Biochemist: The target is a TlpA family protein disulfide reductase from Cytophagales, possibly one domain of it, and the binder is an antibody Fv.

Target sequence: MTEKMKITAVGQLAPEIALPNPSGQIVKLSSLRGKYVLIDFWAKWCGPCRAENPNVVRAYNRFKSKGFEVFGVSLDRNKQEWMQAIQEDGLVWTQVSDLQYFNSQAARDYNIQAIPFSILLDKDGKIIAKNLRGAALERKLEEVLGK

Starting Fv: VH: DVQLQESGPSLVKPSQTLSLTCSVTGDSISRDAWSWIRKFPGNRLEYMGYVDYLGGAEYNPSLKSRISITRDTSKNQYYLDLNSVTTEDTATYYCANWDLDYWGQGTLVTVSA VL: DIVLTQSPATLSVTPGNSVSLSCRASQSVLRFLHWYQQKSHESPRLLIKAASLRASGIPSRFSGSGSGTDFTLSINSVETEDFGMYFCQQGLDEPRTFGGGTKLEIK

Here is the predicted structure of the unmutated complex.
């Protein structure tokens, strides 16, 4: 395993993310400690991301009351397109972006080479799973949060 | 503004491959995902599939054994190939972005002997 | 595949009157339901996205409502340029699917 691939290895503490939300306020990933957090790297221009978004919405709606949160990190370059996609896909959770495509600080810190890419964190911010999609996301959430 | 234009033959014989080109201006095709849709006589629309920002493709399962969607980023074009066509493939073919908010004008392709 | 059933198939209306077009999904599509207009010899035009979000440039006489399985497109005070085909489209599940359409025509 290369040094860069170890950054997001299961068991590692996820690197801090501190980026602006659509209102321009800096939001930190660490502000969600105490909950299970899905970090979701996505973008308006990413067809496979957009196709997965409904599954994340379903999981969020089912598990938010059980201590689940989503922390969306967008690799968009255009704020209007980013905000429009949030509204269109119903992504009502925390959303942040520095609008830098793959040059995003978070994408660099997490060594993101392609999206969609997601990381599930436990309550202490440790990585417990990666790239859960479709039914696999809800099954993992059932395992850690109960049905 | 993004513009899409379909091109290709208007008549194709049964058993041949239907091949269409979508030319895109106003944006780089490497920065989005791009779709093909067709409209049959009788106003039935069918989503055929898309090619993503990495050149990977996803297809409607009803077409998966016959369809290929590819792209050429140097020409800013993407393509539809539909193999083994029958008269039931006669339709107006549209290219569009993934969100289906930018559409080409459509091209009628008739499949007949 | 999620089947979208549009009703009525044809709707005749005198300009100035208001109409509602129905789209029913075979299973819940949440809010991932979109409306398109297609006039003769034109490509489809997005009217409403995500059940209720008017697309850019769409007149306020068009509105959408609903969630889950039942959706409505409303046109207040129909104008002569509104006649044509209307399609709903779901974006929840692959493959994305369209309804069979409603033809809006002059009475």
């Amino acid at each position: 395993m290369t040094e860069k691939m170890k950054i997001t290895a299961v068991g590692q503490l996820a690197p801090e993310i501190a980026l602006p939300n659509p209102s321009g306020q800096i939001v930190k990933l660490s502000s969600l400690r105490g909950k299970y957090v899905l970090i979701d790297f996505w973008a308006k221009w990413c067809g496979p991301c957009r196709a997965e978004n409904p599954n994340v919405v379903r999981a969020y709606n089912r598990f938010k009351s059980k201590g689940f949160e989503v922390f969306g990190v967008s690799l968009d370059r255009n704020k209007q397109e980013w905000m429009q996609a949030i509204q269109e896909d119903g992504l009502v959770w925390t959303q942040v972006s520095d609008l830098q495509y793959f040059n995003s600080q978070a994408a660099r810190d997490y060594n993101i080479q392609a999206i969609p890419f997601s990381i599930l964190l436990d309550k202490d911010g440790k990585i417990i799973a990666k790239n859960l999609r479709g039914a696999a996301l809800e099954r993992k959430l059932e395992e850690v949060l109960g049905k | 503004d993004v513009q899409l234009q379909e091109s290709g033959p208007s008549l194709v014989k049964p058993s041949q491959t239907l091949s269409l080109t979508c030319s895109v201006t106003g944006d780089s095709i490497s920065r989005d995902a791009w779709s093909w849709i067709r409209k049959f006589p009788g106003n039935r629309l069918e989503y055929m599939g898309y090619v993503d920002y990495l050149g990977g493709a996803e297809y409607n399962p009803s077409l998966k054994s016959r369809i290929s969607i590819t792209r050429d980023t140097s020409k800013n074009q993407y393509y539809l190939d539909l193999n083994s066509v029958t008269t039931e493939d006669t339709a107006t073919y549209y290219c569009a972005n993934w969100d289906l908010d930018y559409w080409g004008q459509g091209t009628l392709v008739t499949v007949s002997a | 595949d999620i089947v979208l059933t549009q009703s009525p198939a044809t709707l005749s209306v005198t300009p100035g009157n208001s109409v509602s077009l129905s789209c029913r999904a075979s299973q819940s599509v949440l809010r991932f339901l979109h409306w398109y207009q297609q006039k003769s010899h034109e490509s489809p035009r997005l009217l409403i996205k995500a059940a209720s979000l008017r697309a850019s440039g769409i007149p306020s006489r068009f509105s959408g409502s609903g969630s889950g399985t039942d959706f409505t497109l409303s046109i207040n005070s129909v104008e002569t340029e509104d006649f044509g085909m209307y399609f709903c489209q779901q974006g929840l599940d692959e493959p994305r699917t369209f309804g069979g359409g409603t033809k809006l025509e002059i009475k």

Where do they meet?

Structural biologist: Numbering sequentially along each chain, heavy-chain loops cover the target's Lys44 to Ala51, where a loop enters a helix, and reach its Arg77, Phe102 and Ile115. Light-chain residues face the target's helical Pro54 and Gln87 to Asp89. All structures and effects here are computed, with nothing measured in a lab.

Biochemist: Each mutant is built on and compared with the parent sequence, the best so far. What do heavy-chain p.Ala33Ser and light-chain p.Asp93Glu do?

Structural biologist: Predicted binding is improved, and both are kept. In CDR-H1, alanine only grazes target Trp45 and Gly47, whereas serine hydrogen-bonds to the Gly47 backbone, although heavy-chain Tyr50 stops packing there. In CDR-L3, glutamate loses aspartate's faint contact with target Arg58. The hydrogen bond is a plausible cause, but neither change is tested alone.

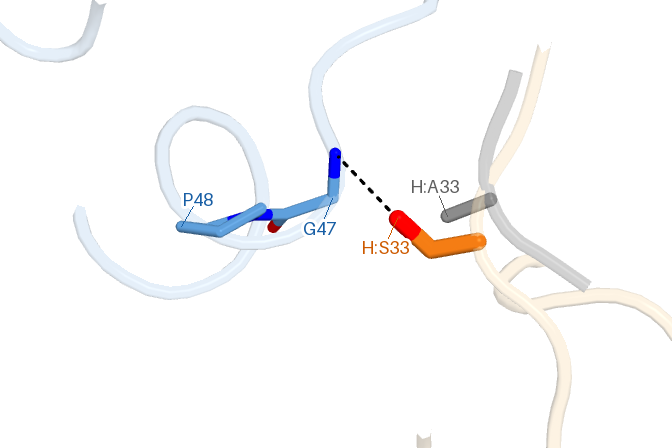
Heavy-chain p.Ala33Ser, with the old side chain gray, the new one orange, and target Gly47 and Pro48 blue. Throughout, dashed lines are the polar contacts of just the one model drawn; some don't hold up in repeat predictions, and the text doesn't count them.

Biochemist: What about light-chain p.Ala50Ile?

Structural biologist: Computed binding goes down sharply, so alanine stays. This CDR-L2 residue rests against target Glu88. The mutant has no reliable pose, but a branched side chain probably needs more room than is available.

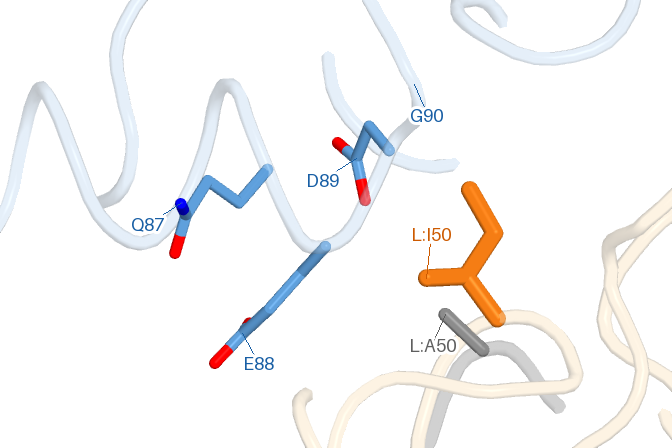
Light-chain p.Ala50Ile beside target Gln87, Glu88, Asp89 and Gly90.

Biochemist: And heavy-chain p.Ser33Glu with light-chain p.Leu92Arg?

Structural biologist: The predicted effect is strongly negative, and both are dropped. The serine bonds to target Gly47, and the CDR-L3 leucine lies against target Pro54. Long, charged replacements may suit neither spot, though the mutant's placement is too uncertain to tell.

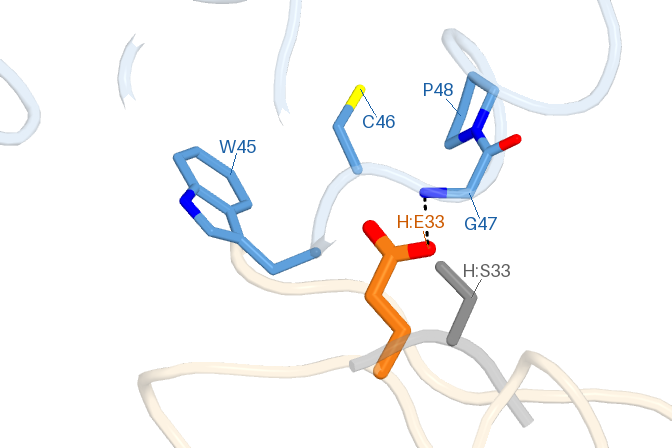
Heavy-chain p.Ser33Glu beside target Trp45 through Pro48.

Biochemist: How do heavy-chain p.Tyr50Asp and p.Tyr53Gly fare?

Structural biologist: Predicted binding is greatly reduced, so both CDR-H2 tyrosines stay. Heavy-chain Tyr50 leans on target Pro48, while heavy-chain Tyr53 covers target Trp45 and Cys46 and hydrogen-bonds to the target's Ile115 backbone. No dependable complex emerges, presumably because removing both rings strips away much of that packing.

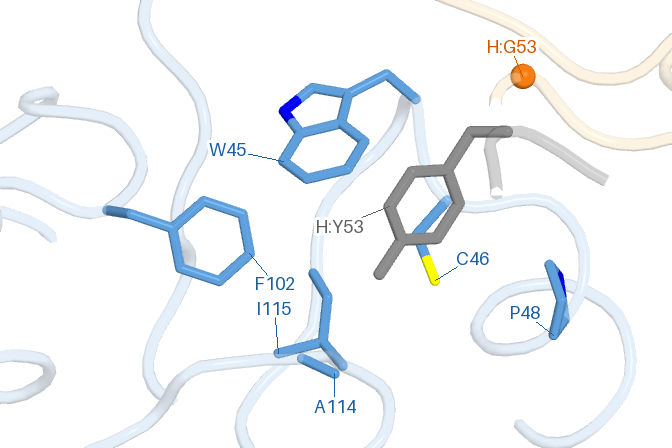
Heavy-chain p.Tyr53Gly among target Trp45, Cys46, Phe102 and Ile115.

Biochemist: What happens with heavy-chain p.Tyr53Phe and light-chain p.Gly91Glu?

Structural biologist: They are predicted to weaken binding severely, and neither is kept. Phenylalanine lacks the hydroxyl that likely bonds to target Ile115. Glutamate adds bulk and charge where the CDR-L3 glycine skims target Pro54. Either could be responsible, and there is no trustworthy pose to inspect.

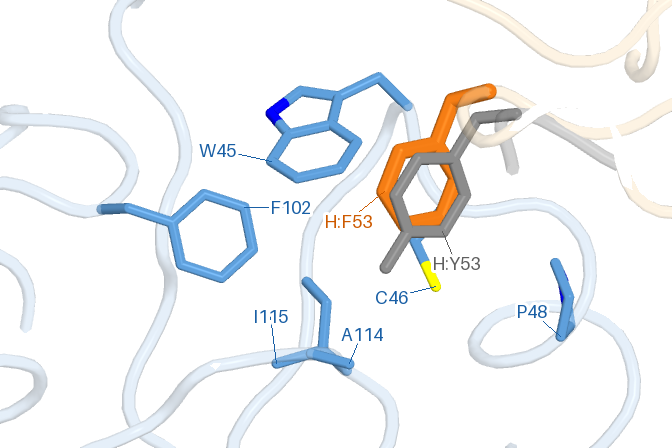
Heavy-chain p.Tyr53Phe among target Trp45, Cys46, Phe102 and Ile115.

Biochemist: And light-chain p.Leu53Asn with light-chain p.Gly91Ser?

Structural biologist: Computed binding goes down, so the parent sequence stands. The CDR-L2 leucine packs against target Gln87 and Glu88, while asparagine hydrogen-bonds to Gln87 instead. Serine, like glycine, only brushes target Pro54. Heavy-chain Tyr50 regains target Gly47, but light-chain Lys49 loses both its salt bridge to target Glu88 and its proximity to like-charged target Arg50. The gains apparently fail to repay the lost packing and bridge.

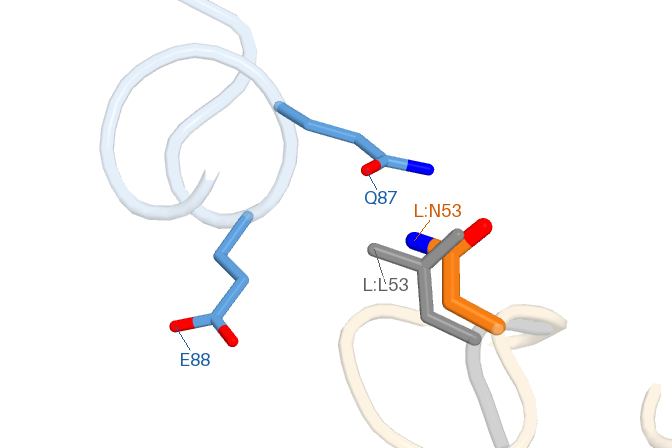
Light-chain p.Leu53Asn beside target Gln87 and Glu88.

Biochemist: What of light-chain p.Leu30Tyr and p.Gly91Pro?

Structural biologist: Their predicted effect is strongly negative, and both are discarded. The CDR-L1 leucine lightly touches target Arg58, as the glycine does target Pro54. Tyrosine might crowd the interface, or proline might distort CDR-L3, but the mutant cannot be placed reliably.

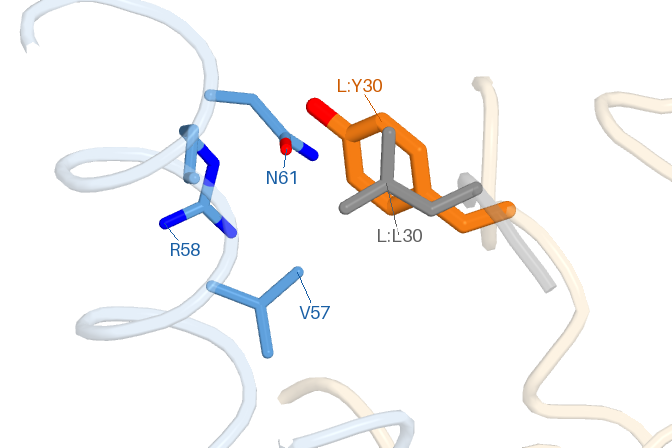
Light-chain p.Leu30Tyr near target Val57, Arg58 and Asn61.

Biochemist: How about heavy-chain p.Tyr53Gln with light-chain p.Phe32Ile?

Structural biologist: Predicted binding is much reduced, so neither carries forward. Glutamine removes the ring lying on target Trp45 and Cys46, and isoleucine removes the CDR-L1 ring on target Pro54 and Asp89. The new geometry is uncertain, but both patches may need broad, flat partners.

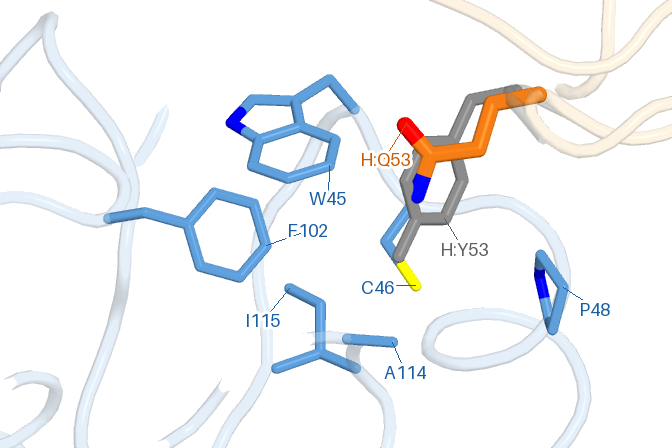
Heavy-chain p.Tyr53Gln, laid onto the parent sequence's pose, with target Trp45, Cys46 and Ile115.

Biochemist: And heavy-chain p.Ser33Ile plus heavy-chain p.Tyr53Ile?

Structural biologist: Computed binding falls steeply, and the parent sequence stays. Isoleucine side chains cannot reproduce the hydrogen bonds to the target backbone at Gly47 and Ile115. Without a credible pose, I can only infer that hydrophobic bulk is a poor substitute.

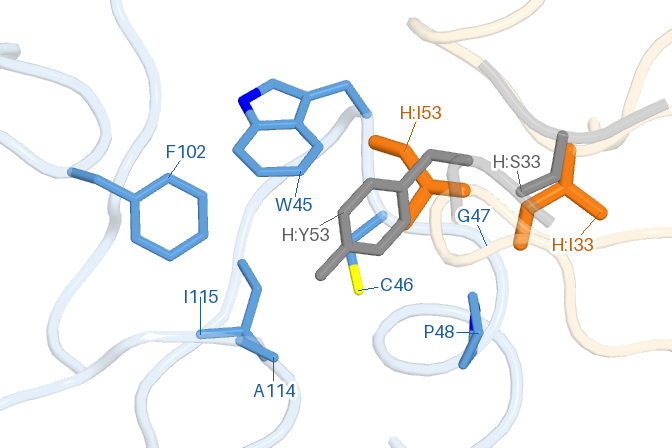
Heavy-chain p.Ser33Ile and p.Tyr53Ile, laid onto the parent sequence's pose, with target Trp45, Gly47 and Ile115.

Biochemist: What do heavy-chain p.Asp32Ser and light-chain p.Arg31Gln do?

Structural biologist: They are predicted to strengthen binding, and both join the parent sequence. The CDR-H1 aspartate, bridged to target Lys44 at the start, by now only grazes target Trp45, as does serine. In CDR-L1, arginine's hydrogen bond to the target's Gln87 backbone gives way to glutamine's faint contacts with target Val57, Asp89 and Gly90. These contacts do not explain the gain.

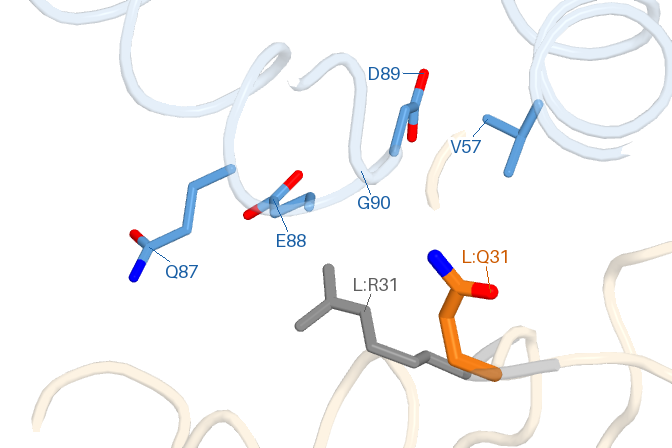
Light-chain p.Arg31Gln near target Val57 and Gln87 through Gly90.

Biochemist: And light-chain p.Leu92Phe?

Structural biologist: Computed binding goes up, and phenylalanine is kept. In this parent sequence, leucine merely brushes target Ala51, Pro54 and Arg58, whereas phenylalanine settles against Pro54. Aromatic rings pair well with proline, which may explain the gain. Elsewhere, heavy-chain Tyr53 gains packing with target Ile115 and light-chain Ala50 with target Glu88, while light-chain Leu30 and Phe32 lose theirs with target Arg58 and Val57, respectively.

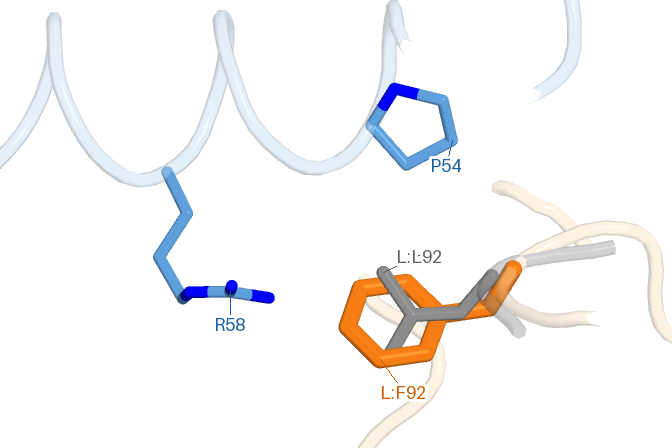
Light-chain p.Leu92Phe beside target Pro54 and Arg58.

Biochemist: What about heavy-chain p.Ser32Asp?

Structural biologist: Predicted binding is essentially unchanged, so serine stays. It only skims target Trp45, while aspartate forms a salt bridge with target Lys44, perhaps offset by the cost of shedding water. This neutral reversal suggests that light-chain p.Arg31Gln drives the earlier paired gain.

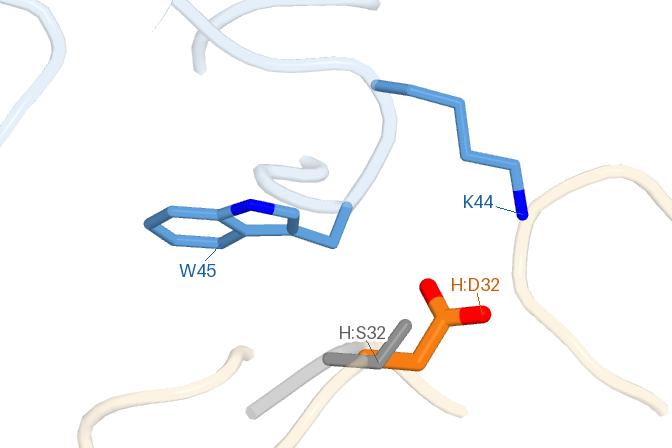
Heavy-chain p.Ser32Asp beside target Lys44 and Trp45.

Biochemist: How do heavy-chain p.Asp99Ser and light-chain p.Leu53Ser fare?

Structural biologist: The predicted effect is heavily negative, and neither is retained. The CDR-H3 aspartate forms salt bridges with target Lys44 and Arg50, despite target Glu88 nearby, whereas serine makes no lasting contact. The light-chain serine only grazes target Gln87, giving up leucine's packing against it and Glu88. Both losses probably matter.

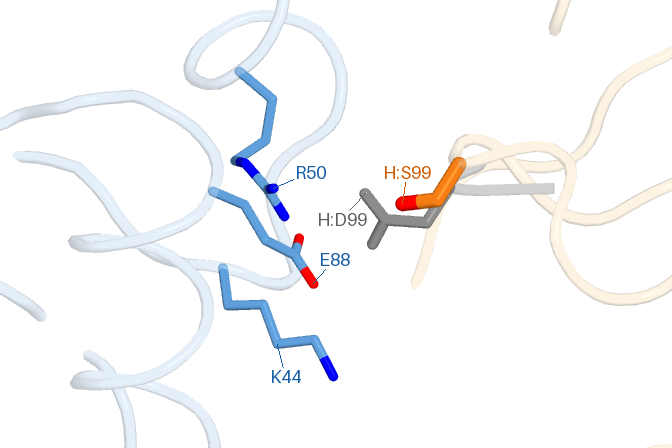
Heavy-chain p.Asp99Ser among target Lys44, Arg50 and Glu88.

Biochemist: And heavy-chain p.Ile29Val with heavy-chain p.Ser32Asp?

Structural biologist: Computed binding stays about level, and the parent sequence stands. Neither isoleucine nor valine at that CDR-H1 position steadily contacts the target. Aspartate again bridges to target Lys44 and now packs against target Trp45, still without evident benefit.

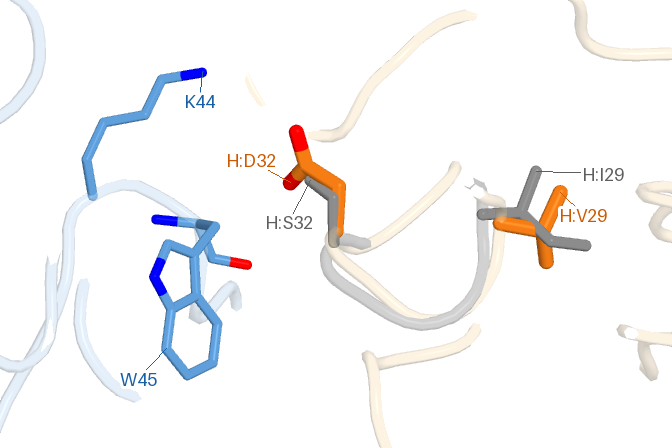
Heavy-chain p.Ile29Val and p.Ser32Asp with target Lys44 and Trp45.

Biochemist: What does heavy-chain p.Glu58Tyr do?

Structural biologist: The predicted effect is roughly neutral, so glutamate remains. Neither side chain holds a target contact from this CDR-H2 position, which probably explains the tolerance.

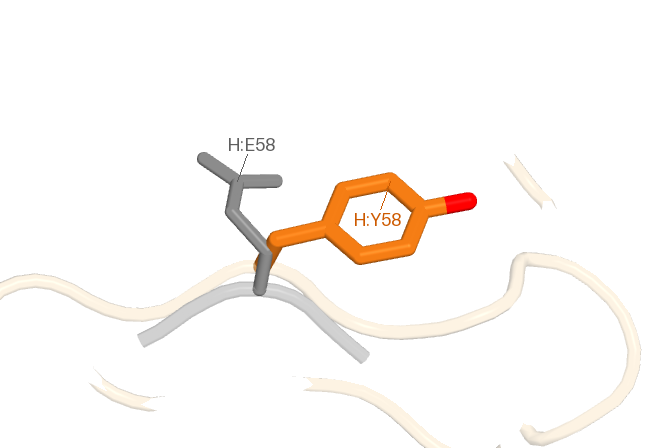
Heavy-chain p.Glu58Tyr, with no target residue near enough to draw.

Biochemist: And heavy-chain p.Arg31Glu with light-chain p.Phe92Leu?

Structural biologist: Predicted binding is reduced, and both are dropped. The CDR-H1 arginine packs against target Arg77 despite their like charges, and glutamate makes a salt bridge instead. Leucine trades the ring's packing against target Pro54 for glancing contacts with Pro54 and Arg58. Undoing that earlier gain could account for the drop, so the charge reversal's own effect is unresolved.

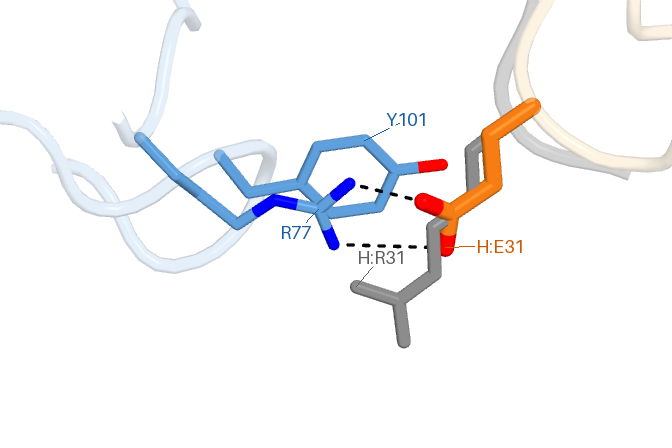
Heavy-chain p.Arg31Glu beside target Arg77 and Tyr101.

Biochemist: Which design is best overall?

Structural biologist: The one carrying heavy-chain p.Asp32Ser and p.Ala33Ser with light-chain p.Arg31Gln, p.Leu92Phe and p.Asp93Glu. Its predicted binding is greatly improved over the start, and its interface is modelled with confidence.

Final Fv: VH: DVQLQESGPSLVKPSQTLSLTCSVTGDSISRSSWSWIRKFPGNRLEYMGYVDYLGGAEYNPSLKSRISITRDTSKNQYYLDLNSVTTEDTATYYCANWDLDYWGQGTLVTVSA VL: DIVLTQSPATLSVTPGNSVSLSCRASQSVLQFLHWYQQKSHESPRLLIKAASLRASGIPSRFSGSGSGTDFTLSINSVETEDFGMYFCQQGFEEPRTFGGGTKLEIK

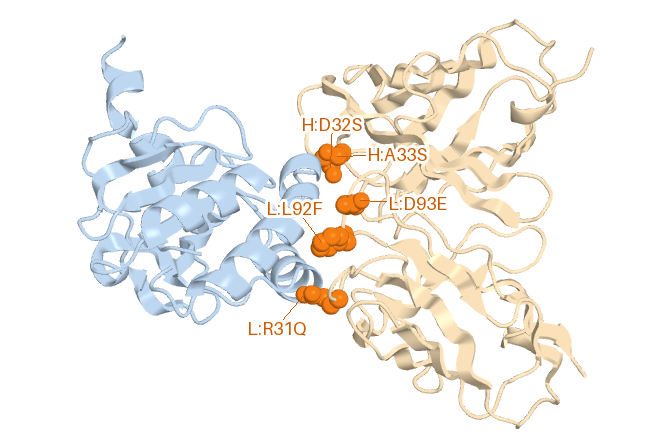
The whole final complex, target pale blue and binder pale orange, with side chains that differ from the start as orange spheres.

Biochemist: So what does this target want from a binder?

Structural biologist: Around target Trp45 to Ala51, the predictions favor aromatic packing and hydrogen bonds to backbone. Heavy-chain Tyr50, Tyr53 and Trp98 supply the rings, with Tyr53 also bonding to target Ile115, and the small heavy-chain Ser33 bonds to target Gly47. Heavy-chain Asp52 adds packing against target Pro48, though neither it nor heavy-chain Trp98 is ever varied.

They also favor an acid at heavy-chain 99 for target Lys44 and Arg50, and aromatics at light-chain 32 and 92 for target Pro54. Near target Glu88, the preferred light-chain set is small Ala50, hydrophobic Leu53, basic Lys49 and probably neutral Gln31.

They disfavor bulk at light-chain 50 and, judging only from paired changes, large residues at heavy-chain 33, polar ones at light-chain 53, and replacing heavy-chain Tyr53 or light-chain Gly91. Avoid trading packing for a new hydrogen bond or salt bridge, since an added polar contact does not by itself ensure better predicted binding.